The target is a YCII-related domain-containing protein from Pectobacterium. The site lies where a strand near its N-terminus, a helix and its C-terminal segment come together, and the binder is a nanobody that meets this surface mainly through CDR2. All structures and binding outcomes here are computed, and none is measured.

Target sequence: MHEHKTAEFQVTLCLAAESARRTPCRSGYRPNHKDPVSGAYFMGQFHFDGEIAAGETTSATVTVIASAEQVDTLSRVGTWTLWEGPHYIGYVTLNQ

Starting nanobody: QVQLVESGGGLVQAGGSLRLSCAASGITVSDYQMAWYRQDPGKQRALVARIYRRGTLLYDDSVKGRFTISRDNAKNTVHLQMNSLKPEDTAVYYCNALTRDGNGEYWGQGTQVTVSS

Co-folded model of the target and the binder:
């Protein structure tokens, strides 16, 4: 079995009203995710219906390739921030 | 007491599908991390797929896109839909339940999956 895993999180995606983004996001959006414990960035791709703009939220699935340990951490903490370069974009929260 | 009972295994041709079920009693599957593991002769059990309490899904890379883990809370069951089966998927598959903090862990007795070429 491979060390790396594919995880699918069911989340609420929130784009902050103060987000630097000027255009709406569409499904396939792939910002930098910041691990809430290690502070390291990881890649995750969102899938959702329609578009979302700054200050809005949507239900989404995010797909991540990571170790089981990182997925355990993300599942336990249940929320983390999103970034484009040095710019804060918003956050996700695990549903439920 | 706690029981996990697997079903749905069997012999299938390569390219085929099987749906494994894990019926739980003595626990509520939504309160546990539920998983499917596989075991090859002479090897330790290896994680195939996991579903977390909050619905996060985790897959080993070898099964991603082919297998789907799901949970039916009303029937207190967990499933593994296995599509596009390959001979290397041949193994005994086990249902596993683990508490969030790792203090409680339960296993089923396993179900054989055999994929012929």

Residues are numbered sequentially along each chain, not by an antibody scheme. Every substitution is made in the binder, on the running best, which at first is the starting nanobody.

## Design 1: positions 99 and 100

The substitutions are T to S at position 99 and R to E at position 100, both in CDR3. Neither original residue keeps a steady contact with the target. The design performs about the same in silico and is not carried forward. The new residues make no lasting contact either, which probably explains why even a charge reversal matters so little.

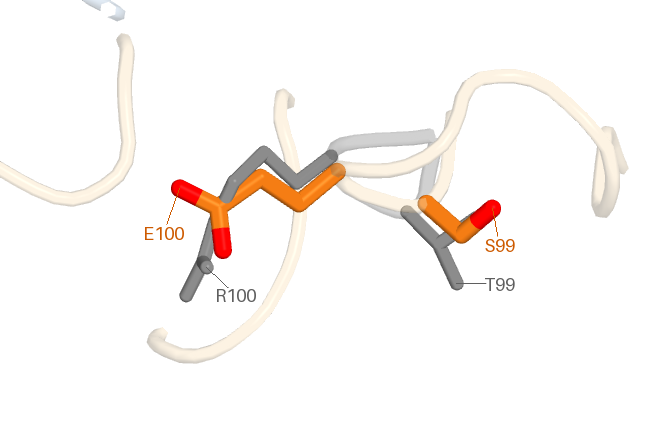
T to S at position 99 and R to E at position 100, with old side chains gray and new ones orange; target residues, blue elsewhere, are too distant to draw. The close-ups each come from a single predicted structure, whose polar contacts are dashed; the discussion ignores those that don't recur across predictions.

## Design 2: positions 55 and 58

In CDR2, G to L at position 55 is paired with L to Q at position 58. G55 only grazes target E8, whereas L58 rests against target K5, A7, A68 and V71. By the model, this design is far less likely to bind, and it is dropped. No reliable complex is predicted. A polar amide may suit the largely nonpolar patch between strand and helix poorly, and replacing glycine could also strain the loop.

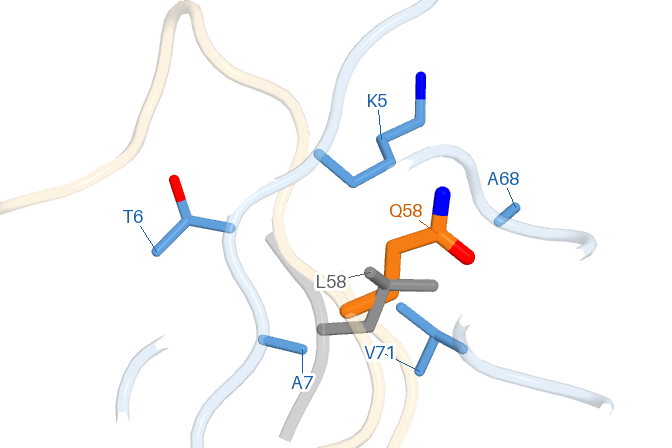
L to Q at position 58, overlaid on the earlier pose beside target K5, A7, A68 and V71.

## Design 3: positions 52 and 57

Next come Y to S at position 52 and L to H at position 57. Y52 lies against target V71, D72 and S75 and hydrogen-bonds to D72, while L57 shares a backbone hydrogen bond with target E8. The pair greatly underperforms the running best in silico, and its placement is uncertain. Serine keeps a hydroxyl but lacks tyrosine's reach and broad ring, so lost helix packing is a plausible cause, though histidine may contribute.

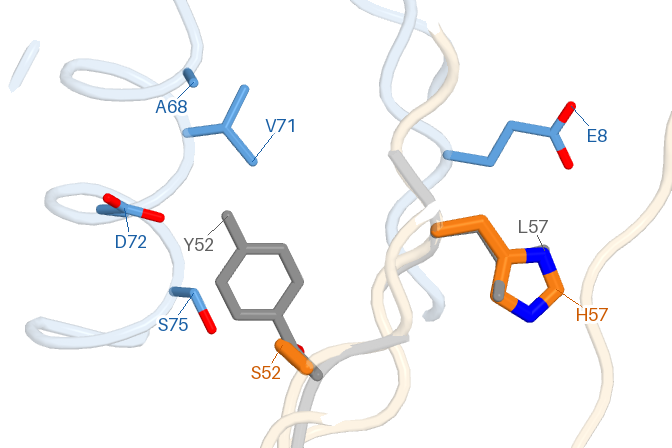
Y to S at position 52 and L to H at position 57, superimposed near target E8, V71, D72 and S75.

## Design 4: positions 56 and 57

This design combines T to D at position 56 with L to Y at position 57. T56 touches target F9, and the L57 backbone bonds to target E8. The model rates binding as much less likely, so the running best stands. The new contacts cannot be read with confidence, but a charged aspartate would be costly to bury beside a phenylalanine, and tyrosine might disturb the neighboring backbone pairing.

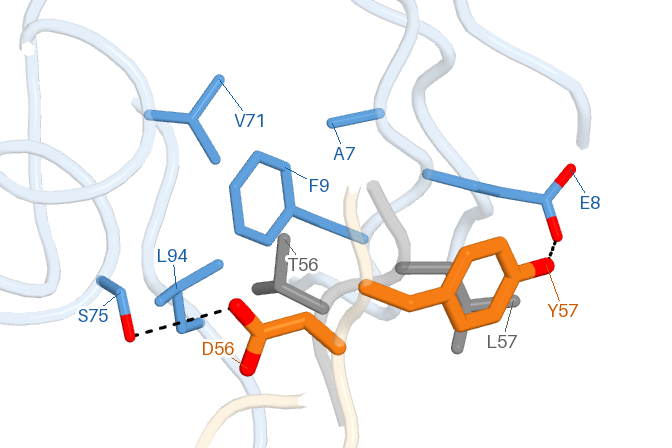
T to D at position 56 and L to Y at position 57, with target E8, F9, S75 and L94.

## Design 5: positions 50, 57 and 59

The substitutions are R to P at position 50, L to K at position 57 and Y to F at position 59. R50 forms a salt bridge with target D72, and the L57 and Y59 backbones pair with target E8 and T6, respectively. In silico, the design underperforms by a wide margin and finds no dependable pose. Proline cannot form the salt bridge and tends to disrupt strands, making it a reasonable suspect, although its effect is not isolated.

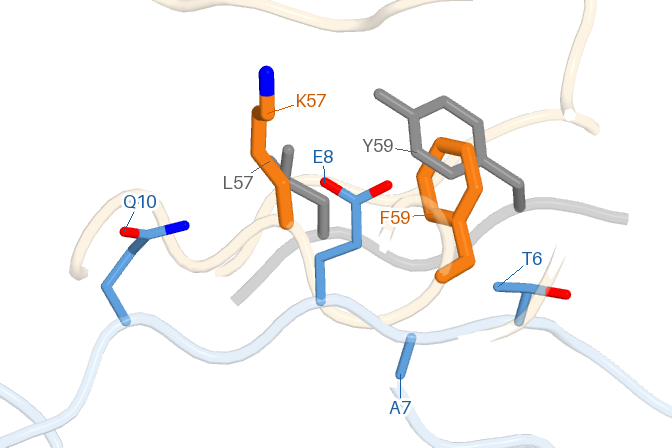
Y to F at position 59 and L to K at position 57, overlaid beside target T6, A7, E8 and Q10.

## Design 6: positions 57 and 58

Here L to V at position 57 accompanies L to W at position 58. The first leucine bonds to the target's E8 backbone, and the second sits among target K5, A7, A68 and V71. Binding is far less likely by the model, which cannot settle on a complex. Tryptophan is hydrophobic, but it may be too large for the space leucine fills.

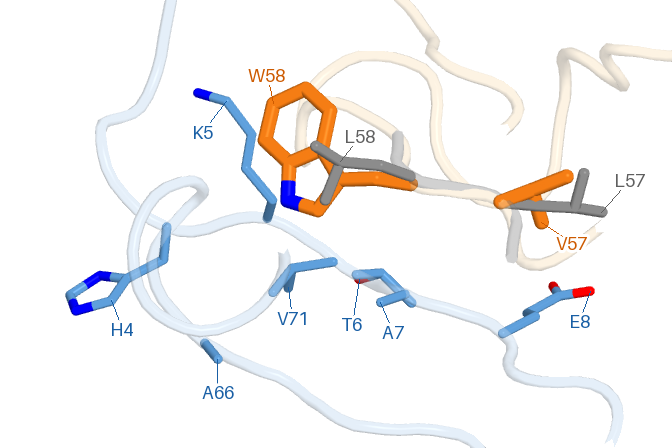
L to W at position 58 and L to V at position 57, superimposed near target K5, A7, E8 and V71.

## Design 7: positions 57, 58 and 59

L to I at positions 57 and 58 comes with Y to F at position 59. The original stretch pairs with target E8 and T6 and points L58 toward target A68 and V71. Conservative as these substitutions are, the design falls far short of the running best in silico, with no trustworthy pose. Isoleucine branches closer to the backbone than leucine, so shape may matter here as well as hydrophobicity.

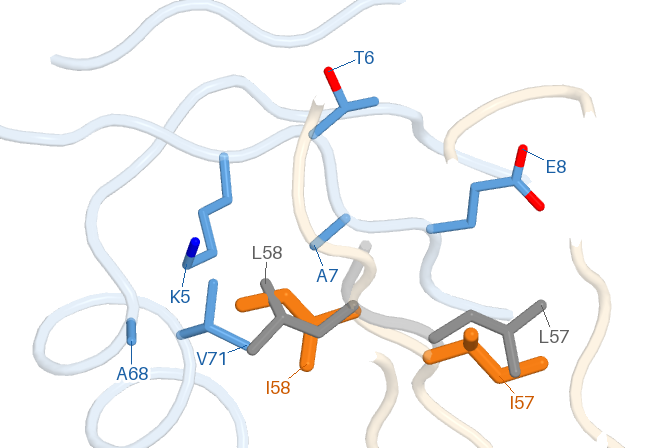
L to I at positions 57 and 58, with target K5, T6, E8, A68 and V71.

## Design 8: positions 52 and 58

Y to M at position 52 and L to A at position 58 replace two residues that both touch target V71, with Y52 also bonding to target D72. The result is much less likely to bind, by the model, and its contacts are unresolved. Methionine lacks the ring and hydroxyl, and alanine fills less space than leucine, so both could loosen the fit against the helix.

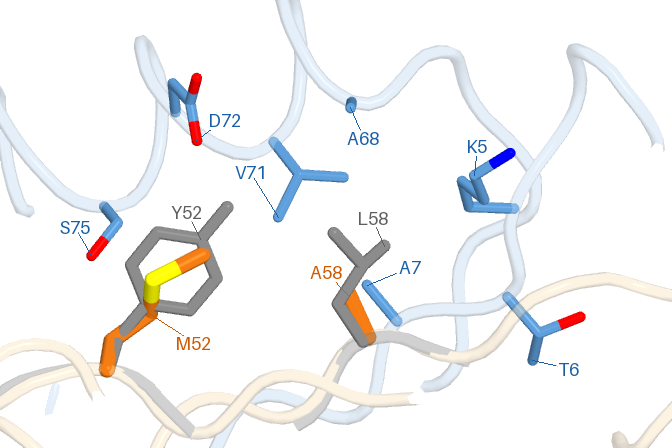
Y to M at position 52 and L to A at position 58, overlaid near target A68, V71, D72 and S75.

## Design 9: positions 58 and 59

The substitutions are L to H at position 58 and Y to W at position 59. L58 occupies the patch around target A68 and V71, and Y59 pairs with the target's T6 backbone. This design underperforms in silico, leaving the starting nanobody as the running best. No firm pose emerges. Histidine's polar ring may be a poor match for the patch, though the bulkier tryptophan could share the blame.

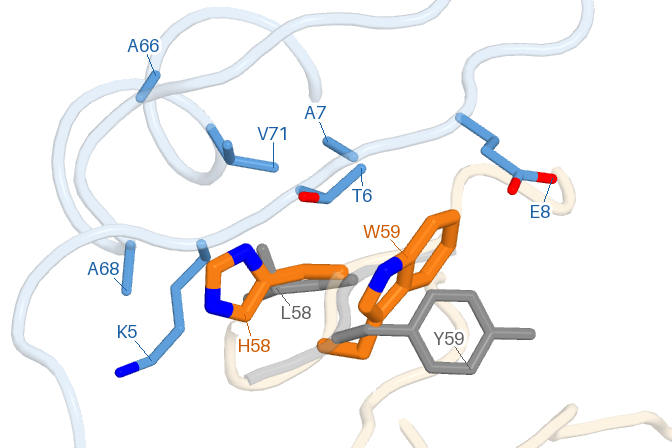
L to H at position 58 and Y to W at position 59, superimposed beside target K5, T6, A68 and V71.

## Design 10: positions 33, 56 and 100

Q to N at position 33, in CDR1, joins T to V at position 56 and R to E at position 100. Of the old residues, only T56 has a steady contact, with target F9. The design greatly outperforms the starting nanobody in silico and becomes the running best, with all three substitutions carried forward.

V56 now nestles against target F9, S75 and L94. E100 brushes target S75 and R76, while N33 makes no lasting contact. Elsewhere, binder R54 gains hydrogen bonds to the target backbone at S75 and R76, and binder L58 loses touch with target A7. Valine resembles threonine with a methyl in place of the hydroxyl, which probably suits the nonpolar F9 and L94. That makes it the leading explanation, but it is never tested alone.

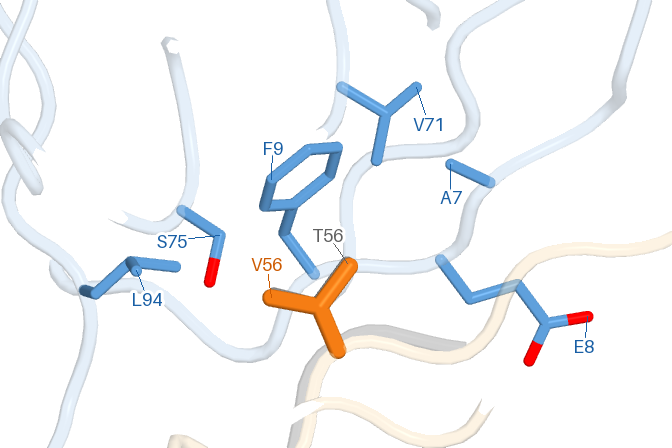
T to V at position 56, with target F9, V71, S75 and L94.

## Design 11: positions 52 and 55

This design makes Y to T at position 52 and G to L at position 55. Y52 covers target V71, D72 and S75, and G55 lightly touches target E8. By the model it is far less likely to bind than the running best, and it is discarded. T52 touches and hydrogen-bonds to target S75 but no longer reaches V71 or D72, while L55 leans on target Q96. The new contacts apparently cannot make up for the lost ring, the lost glycine flexibility, or both.

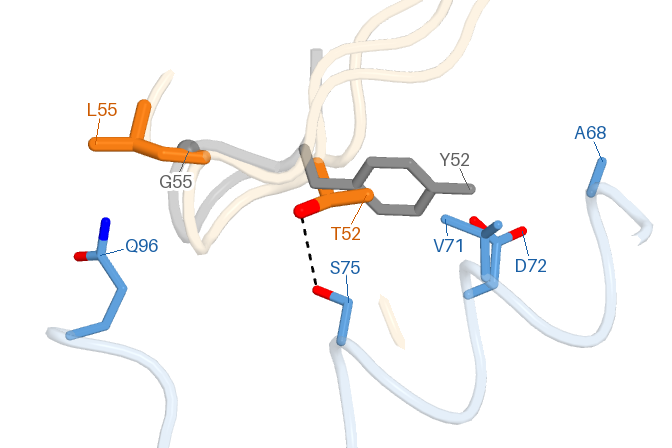
Y to T at position 52 and G to L at position 55, with target V71, D72, S75 and Q96.

## Design 12: positions 52 and 54

Y to V at position 52 is paired with R to P at position 54. Y52 lies on the target helix, and R54 bonds to the backbone of target S75 and R76 while touching L94. The pair underperforms heavily in silico and cannot be placed reliably. Neither new side chain can donate a hydrogen bond, and proline may also reshape the loop.

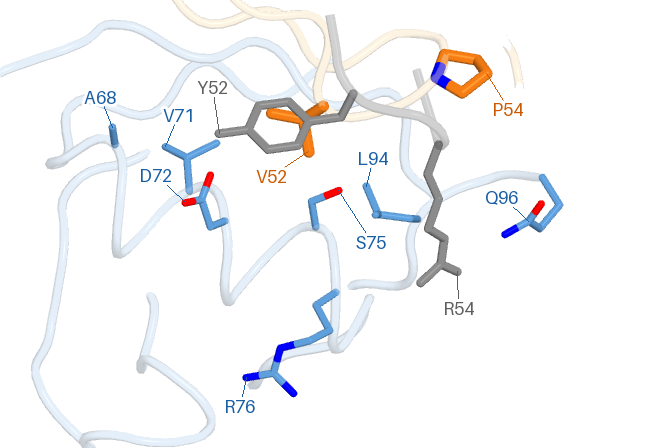
Y to V at position 52 and R to P at position 54, overlaid near target D72, S75, R76 and L94.

## Design 13: positions 98 and 103

In CDR3, the substitutions are L to K at position 98 and N to S at position 103. Neither old residue consistently touches the target. This design is more likely to bind, by the model, and both substitutions pass into the running best. K98 and S103 form no steady contacts either, and binder V56 loses its contact with target S75. The contacts do not explain the gain.

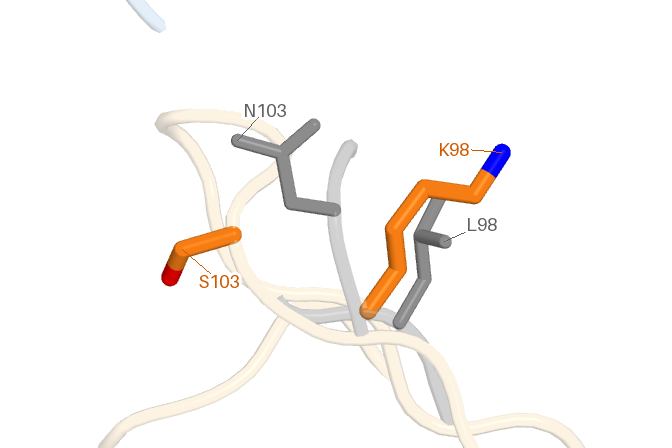
L to K at position 98 and N to S at position 103, with no target residue near enough to draw.

## Design 14: positions 54, 58 and 100

R to N at position 54 comes with L to W at position 58 and E to R at position 100. R54 bonds to the target backbone at S75 and R76, L58 contacts target K5, A68 and V71, and E100 now rests against target R76. In silico, the design badly underperforms the running best and yields no credible complex. Asparagine may be too short, tryptophan too bulky, or arginine repelled by target R76, and these possibilities cannot be separated.

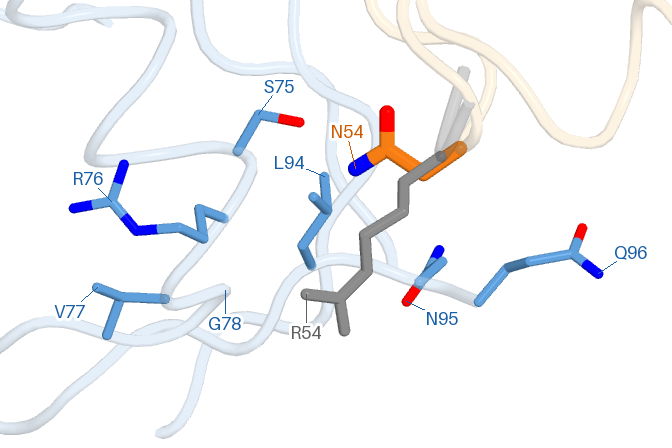
R to N at position 54, superimposed beside target S75, R76 and L94.

## Design 15: positions 54 and 59

Here the substitutions are R to K at position 54 and Y to S at position 59. R54 bonds to the backbone of target S75 and R76 and touches L94, while Y59 pairs with target T6. The design outperforms the running best in silico and takes its place.

K54 keeps arginine's contacts, S59 keeps the backbone bond, and binder V56 regains its contact with target S75. Like arginine, lysine is long and positive and can donate hydrogen bonds to backbone carbonyls. The main-chain bond at position 59 appears not to need an aromatic ring. This suggests why both substitutions are tolerated, but not which brings the gain.

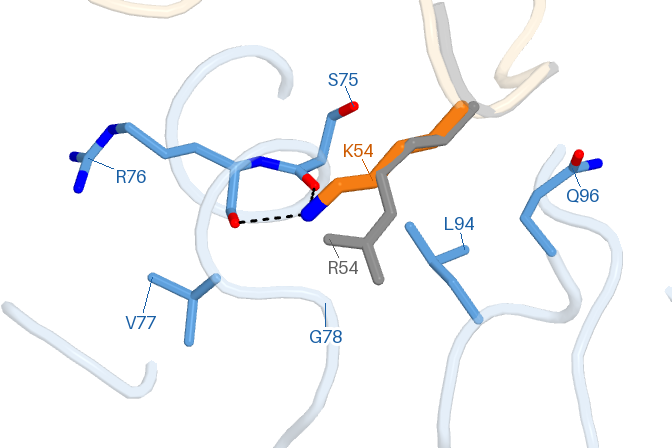
R to K at position 54, with target S75, R76 and L94.

## Design 16: positions 56, 58 and 59

This design combines V to A at position 56, L to P at position 58 and S to M at position 59. V56 contacts target F9, S75 and L94, L58 contacts target K5, A68 and V71, and S59 pairs with target T6. The model finds it far less likely to bind and gives no dependable pose. Alanine probably leaves a gap, and proline may distort the stretch that pairs with the target strand.

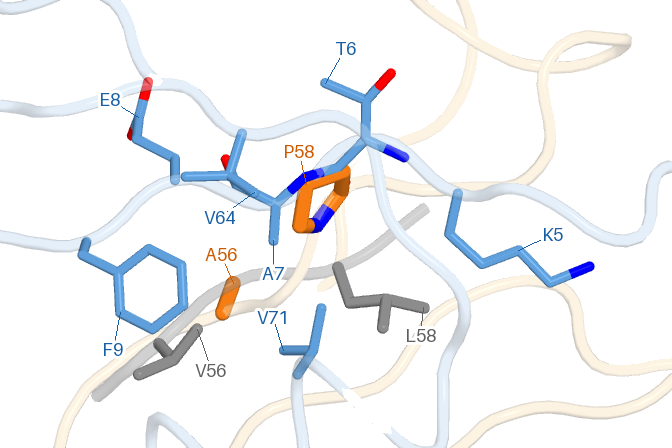
L to P at position 58 and V to A at position 56, overlaid near target K5, A7, F9 and V71.

## Design 17: positions 55, 57 and 58

The substitutions are G to A at position 55, L to G at position 57 and L to I at position 58. G55 has no steady contact, L57 pairs with target E8, and L58 sits against target K5, A68 and V71. The design underperforms severely in silico, with uncertain contacts, and is not kept. Removing one glycine and adding another may change the backbone's preferred shape, and isoleucine may again fit poorly.

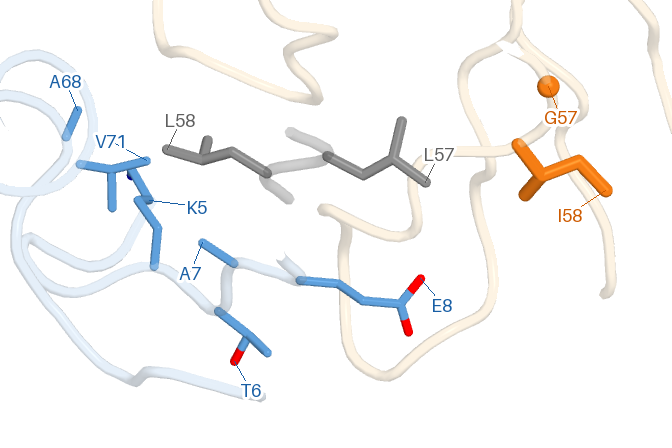
L to I at position 58 and L to G at position 57, with target K5, E8, A68 and V71.

## The overall best

Design 15 is the overall best, with a confidently predicted interface, and by the model it is far more likely to bind than the starting nanobody. It carries N33, V56 and E100 from design 10, K98 and S103 from design 13, and its own K54 and S59.

Final sequence: QVQLVESGGGLVQAGGSLRLSCAASGITVSDYNMAWYRQDPGKQRALVARIYRKGVLLSDDSVKGRFTISRDNAKNTVHLQMNSLKPEDTAVYYCNAKTEDGSGEYWGQGTQVTVSS

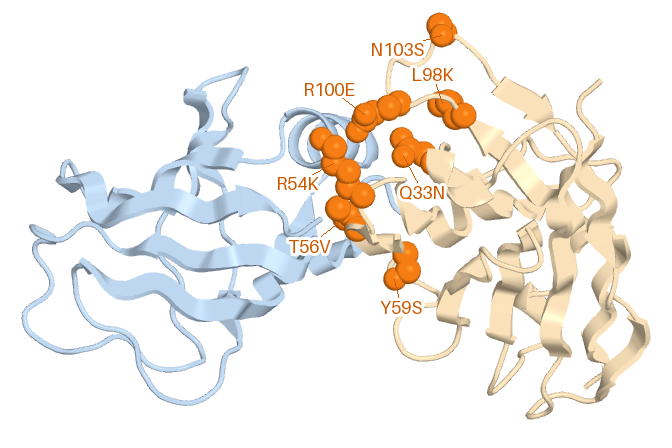
The whole final complex, with the target pale blue, the binder pale orange and side chains that differ from the start as orange spheres.

## What this target wants

The predictions favor a CDR2 that pairs with the target strand while laying side chains against the helix. Binder positions 57 and 59 supply backbone bonds to target E8 and T6. Between them, leucine is favored at 58, against target K5, A68 and V71. A compact nonpolar valine at 56 suits target F9 and L94.

Along the helix, the model favors tyrosine at 52 for its ring and its hydrogen bond to target D72, arginine at 50 for a salt bridge to the same residue, and a long, positive donor at 54 for the backbone of target S75 and R76. Binder E100 also touches target R76. The framework holds the target's N-terminal stretch, where binder D60 forms a salt bridge with target K5, binder D61 and K64 meet target T6, and binder R38 and A46 touch target M1.

The predictions argue against replacing binder Y52, G55, L57 or L58, even conservatively, against aspartate or alanine at 56, and against proline in CDR2. Every design with such a change underperforms in silico, though each carries other substitutions too, so the individual costs remain inferences.